Side-chain preferences of a minibinder against a NusG family protein

The target is a transcription termination/antitermination protein of the NusG family from Enterobacteriaceae. The site combines a helix near its C terminus with neighbouring strands and loops, and offers a hydrophobic patch bordered by polar and charged residues. The starting binder has 75 residues and meets the site with two helices. All structures and binding outcomes here are computed predictions, not measurements.

Target sequence: MTLHTVTSMDSTSGPSWYLAQHATTGRSALFDWLCDREVTPWTPLHIHMTKRTDRVGGIRRTIRPVFPGYFFLHADFARHPIAEIKSHSAFISFVQFGAGVSPVSERLVTGLQRFYPDPLSDSAAIREAHATPDGWLTRQQYQHLVHLEENARPVSRIKMLMDMIQAAA

Starting binder: QRERERERERERERERNRIRFRINMYRNLLITLDQLEKAMDDADDDDDDLEEEKKENAEDKKEVKSSIAKLEKLL

This is the structural model for those sequences.
Amino acid sequence: MTLHTVTSMDSTSGPSWYLAQHATTGRSALFDWLCDREVTPWTPLHIHMTKRTDRVGGIRRTIRPVFPGYFFLHADFARHPIAEIKSHSAFISFVQFGAGVSPVSERLVTGLQRFYPDPLSDSAAIREAHATPDGWLTRQQYQHLVHLEENARPVSRIKMLMDMIQAAA
Amino acid sequence: QRERERERERERERERNRIRFRINMYRNLLITLDQLEKAMDDADDDDDDLEEEKKENAEDKKEVKSSIAKLEKLL
């Protein structure tokens, strides 16, 4: 760092969130590899329910990524060199803004984490109960995400992600 | 006067960077859509749901390519 360490001078000391892309068939291996290196990957997942016709009253639940091919990376590049992270065969690229790899808003990532909680927890019921805490997502953003969840294809979801990242910048 | 012009130049560069970001996001999405298309083509199935998914993927690719072309003209 030139005059100050950005990671040391942020509002909270430590890593920042970045947006990156992985190969569609290698997410699990990449995520394990990153976790072993104390780099935290995360991507929003949601429940897709299908009616089972071969069982009495059955509903089949599948867990799918909201933004296929994309994930968020919580890293401190002073401790975890970018070159090492990029070396995994399933890693494609960091998403860049301007001249380099720039962090995405922690507030945005937290808001997405609250909107897309762990699909195996009671958080799915919380989302159905209408509550997004004020200050993480605007009510308009929340309502838009709910609408996109009902019918949106990957293009529409990525477009909304772009809009949210640029609004936070 | 010169400072105002420098500020205008910096704002134009920030706008170009916003456009480059969106182009990069769309190009990355196109990579994912290509990989999904290949996976669907490798599937040995003529299921109606798979055919509709292939159609939707192709429409998404066209939309992404069109969006990139429009954004590139703004640079």

Each variant is compared with the baseline, the best design up to that point. Mutations always refer to the binder.

Should the binder carry M25W, its predicted affinity falls sharply. Met25, in the first helix, lies against target Leu19, Tyr70, Val95, Leu161 and Met162, and its backbone hydrogen-bonds to Tyr70. Tryptophan keeps the packing and adds Ile158, but loses the hydrogen bond. Binder Phe21 also leaves target Ile165, suggesting that the bulky ring disturbs the seating of the helix.

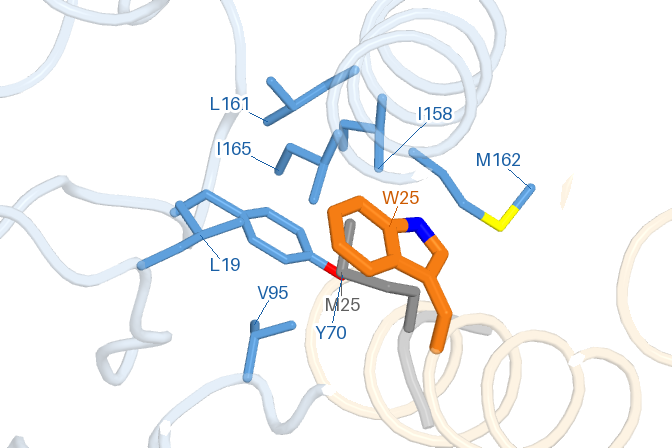
M25W near target Leu19, Tyr70 and Met162, with the old side chain gray, the new one orange and target residues blue. In every panel, a dashed line is a polar contact in that particular model; the text counts only contacts that most of the models share.

Predicted binding, given F21L, drops steeply. Phe21, a turn before Met25, rests on target Val95, Phe97, Met162, Ile165 and Gln166. The leucine variant has no reliable modelled pose, so its contacts are unknown. A smaller, branched side chain may be unable to cover this patch.

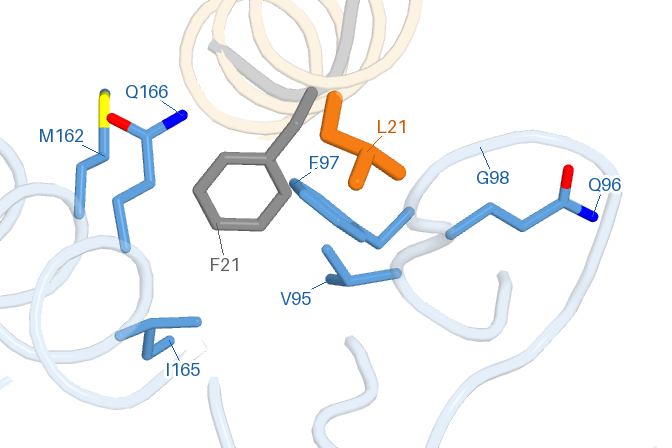
F21L, laid onto the earlier design's pose, near target Val95, Phe97 and Ile165.

If the binder takes on M25F, its engagement is expected to be impaired. Phenylalanine retains the packing partners of methionine and reaches target Ile158, but the backbone bond to Tyr70 disappears. Binder Phe21 loses target Val95, and binder Thr32 loses Pro68. A rigid ring probably fits here less well than a flexible chain.

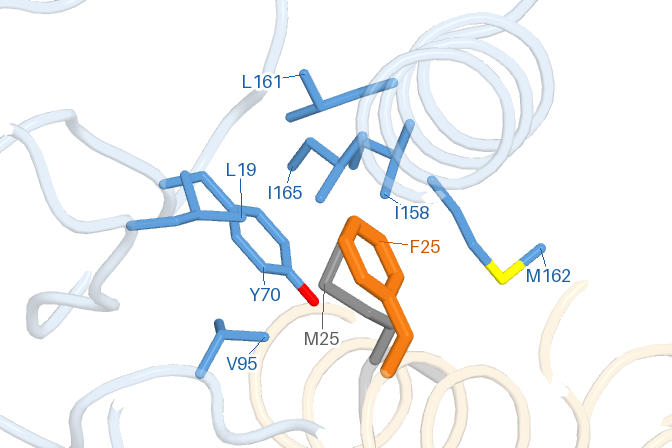
M25F among target Leu19, Tyr70, Ile158 and Met162.

Carrying F21Y, the modelled complex appears far less stable than the baseline. Tyrosine only adds a hydroxyl to the ring that lies on target Val95, Phe97 and Ile165, yet the binder cannot be placed with confidence. The cost may come from crowding or from burying a polar group.

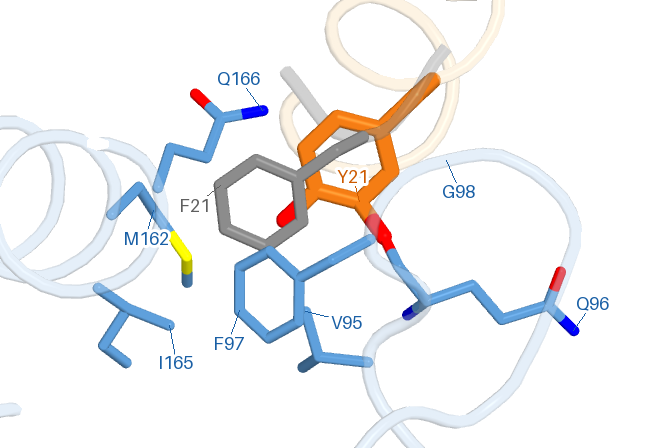
F21Y near target Val95, Phe97 and Ile165.

With F21M, predicted affinity falls sharply. Methionine is hydrophobic and flexible, but it too yields no dependable pose. Taken together, the substitutions at this position suggest a need for the flat, wholly nonpolar ring of phenylalanine.

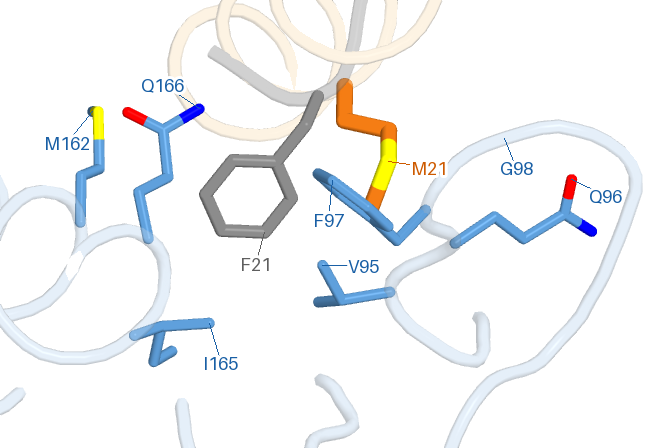
F21M, laid onto the earlier design's pose, near target Phe97, Met162 and Ile165.

Given R22E, computed binding drops by a large margin. Arg22, in the first helix, forms a salt bridge with target Asp163, hydrogen-bonds to Gln166 and lies against Met162. Glutamate makes no lasting contact, the pose shifts, and binder Asn17 and Arg18 lose their contacts with target Gly98 and Gln166, respectively. Replacing attraction to Asp163 with repulsion is a likely cause.

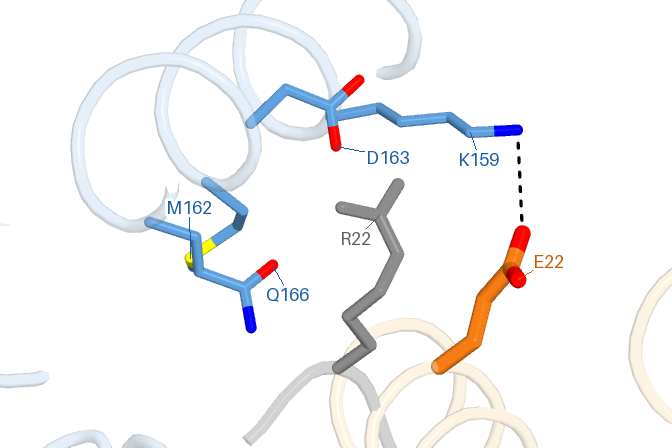
R22E near target Met162, Asp163 and Gln166.

If the binder takes on A39E, its predicted engagement is enhanced. Ala39, late in the first helix, has no persistent contact, whereas glutamate hydrogen-bonds to target Thr24 and touches Thr25. Binder Thr32 and Leu36 also gain contacts with target Gly69 and Thr24, respectively, and binder Asp49 pairs with target Arg60. The longer polar side chain seems to fasten this end of the helix to the threonine loop. A39E enters the baseline.

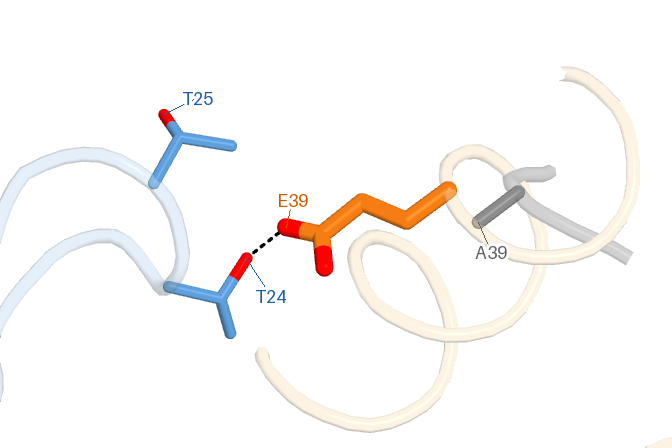
A39E beside target Thr24 and Thr25.

Carrying E52K, the modelled complex appears about as stable as the baseline. Position 52, in the second helix, makes no steady contact with either side chain, which may explain why the charge reversal matters little. The mutation is not kept.

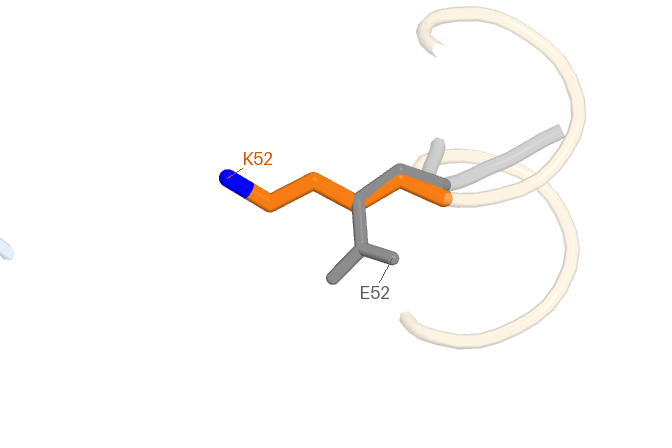
E52K, with no target residue close enough to be drawn.

Should the binder carry M25W on the A39E background, its predicted affinity falls sharply. Tryptophan again gains target Ile158 and loses the backbone bond to Tyr70. Binder Tyr26 and Glu63 now reach target Lys159, but Phe21 leaves Ile165 and Asn28 leaves Tyr70. The new peripheral contacts apparently do not offset a disturbed core.

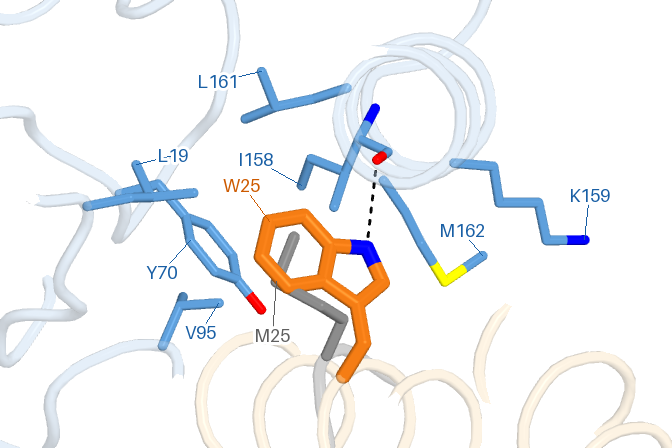
M25W near target Tyr70, Ile158, Lys159 and Met162.

Predicted binding, given Q35S, drops steeply. Gln35, in the first helix, lies against target Thr24 and hydrogen-bonds to both its backbone and its side chain. Serine only grazes that residue. It is polar, but probably too short to bridge the gap.

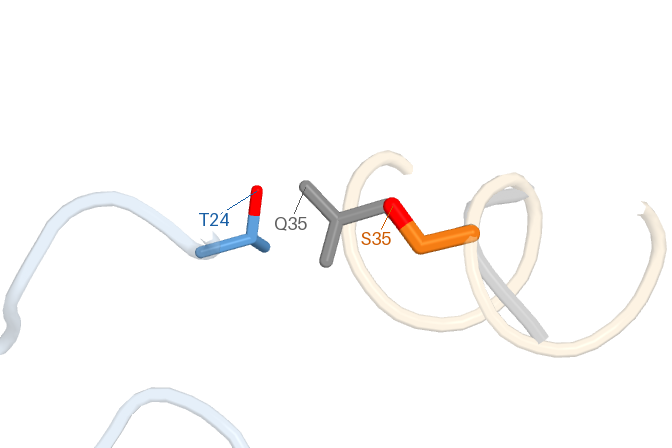
Q35S beside target Thr24, with the old binder laid onto the new pose.

If the binder takes on N28G, its engagement is expected to be enhanced. Asn28, in the first helix, presses against target Gln21 and Tyr70, and glycine retains only the backbone hydrogen bond to Gln21. Nearby, binder Met25 gains target Ile158, Leu29 gains Pro154 and Thr32 gains Thr24, although binder Glu59 loses its salt bridge to Arg153. Glycine usually destabilizes helices, but here removing the side chain may let the helix settle closer. N28G joins A39E in the baseline.

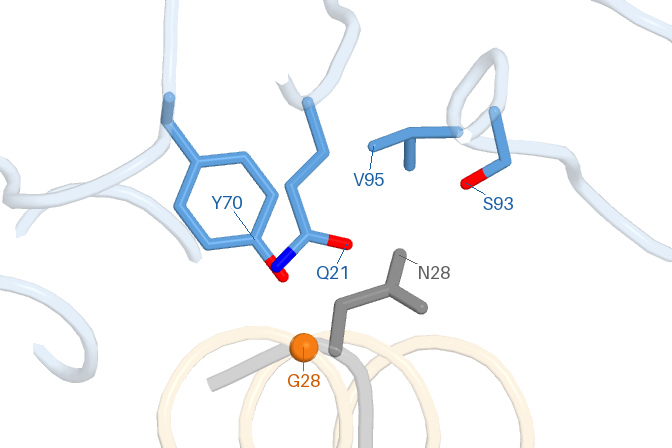
N28G near target Gln21, Tyr70, Ser93 and Val95.

Carrying M25F on this background, the modelled complex appears far less stable than the baseline. Methionine now reaches target Ile158 itself, so the ring adds no partner, and it loses Leu161 and the backbone bond to Tyr70. Binder Leu29 picks up a backbone bond to Tyr70 but leaves Pro154 and Val155, consistent with a displaced helix.

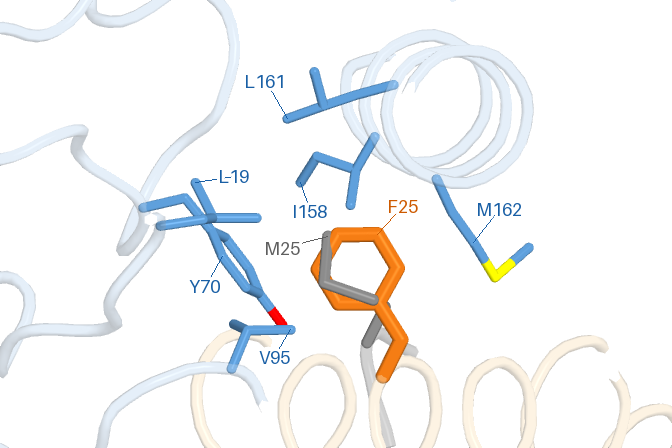
M25F among target Tyr70, Ile158, Leu161 and Met162.

Should the binder carry D47S, its predicted affinity holds steady. The residue sits in the binder's loop, where neither aspartate nor serine keeps contact with the target. The baseline retains Asp47.

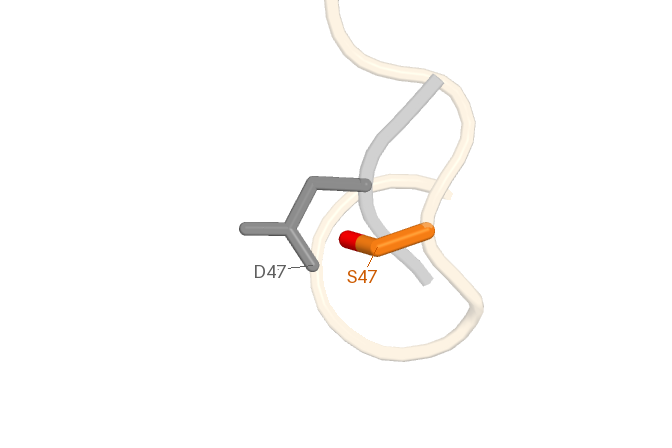
D47S, with no target residue near enough to be drawn.

Given M25W alongside A39E/N28G, computed binding drops. Tryptophan keeps the packing partners of methionine and hydrogen-bonds to the backbone of target Ile158, but gives up the bond to Tyr70. Binder Leu29 bonds to Tyr70 instead while losing Pro154, and Thr32 loses Thr24 and Gly69. The ring seems to be accommodated at its neighbours' expense.

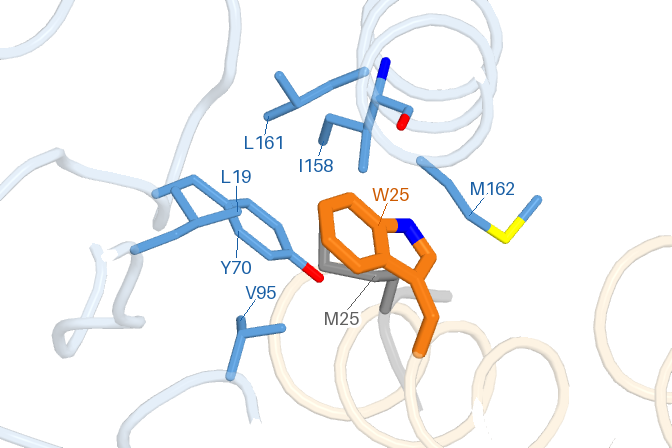
M25W among target Leu19, Tyr70, Ile158 and Leu161.

If the binder takes on E56D, its predicted engagement is preserved. In the second helix, both Glu56 and the shorter aspartate lie against target Arg153 and form a salt bridge with it. The long, mobile arginine can probably adjust to either. Glu56 stays.

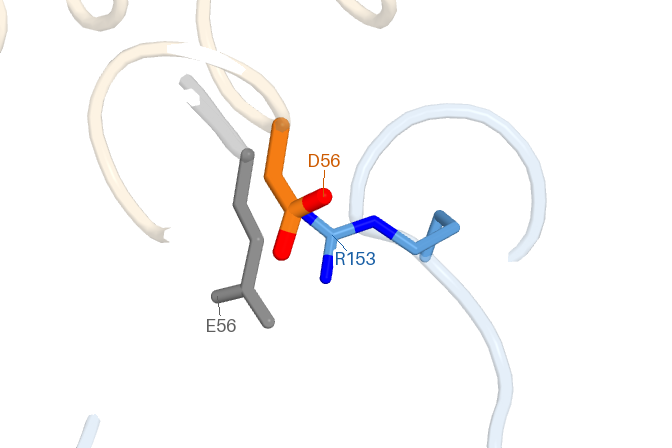
E56D beside target Arg153.

Carrying Q35E, the modelled complex appears about as stable as the baseline. Glutamate loses the hydrogen bond to the side chain of target Thr24, but keeps the one to its backbone, still rests on it and adds Ala23. Set against the serine result, this suggests that reach matters more than charge. Gln35 is retained.

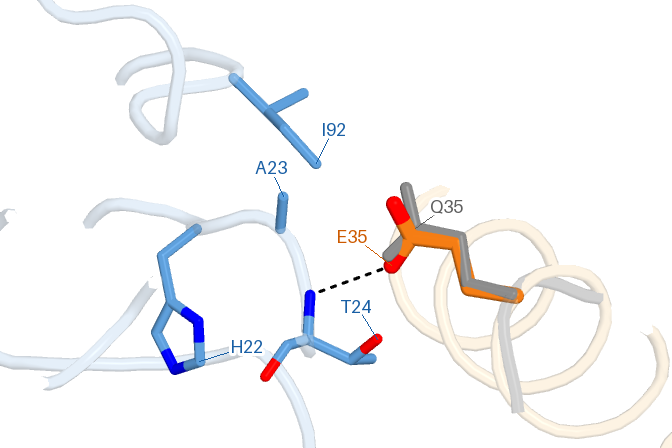
Q35E near target His22, Ala23 and Thr24.

The best design overall is N28G/A39E. It is predicted to bind far better than the starting binder, with a confidently modelled interface.

Final binder: QRERERERERERERERNRIRFRINMYRGLLITLDQLEKEMDDADDDDDDLEEEKKENAEDKKEVKSSIAKLEKLL

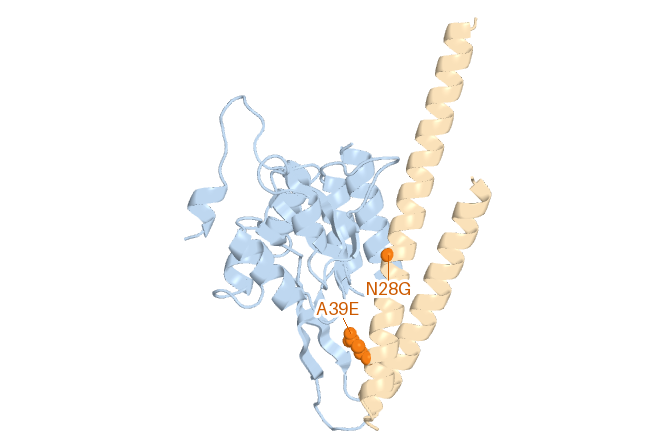
The final complex, with the target pale blue, the binder pale orange and the side chains that differ from the start as orange spheres.

The predictions favor a first helix anchored by Phe21, over target Val95, Phe97 and Ile165, and by flexible Met25, between target Tyr70 and the C-terminal helix. Leu29 extends this hydrophobic core, though it is not varied here. Position 22 favors a positive side chain facing target Asp163, and position 28 does better with glycine than with asparagine. The loop bearing target Thr24 favors long polar side chains: glutamine or glutamate at 35, and glutamate at 39. On the second helix, either acidic residue at 56 pairs with target Arg153, while positions 47 and 52 tolerate the changes tried. The predictions argue against leucine, methionine or tyrosine at 21, aromatic rings at 25, a negative charge at 22 and a short side chain at 35.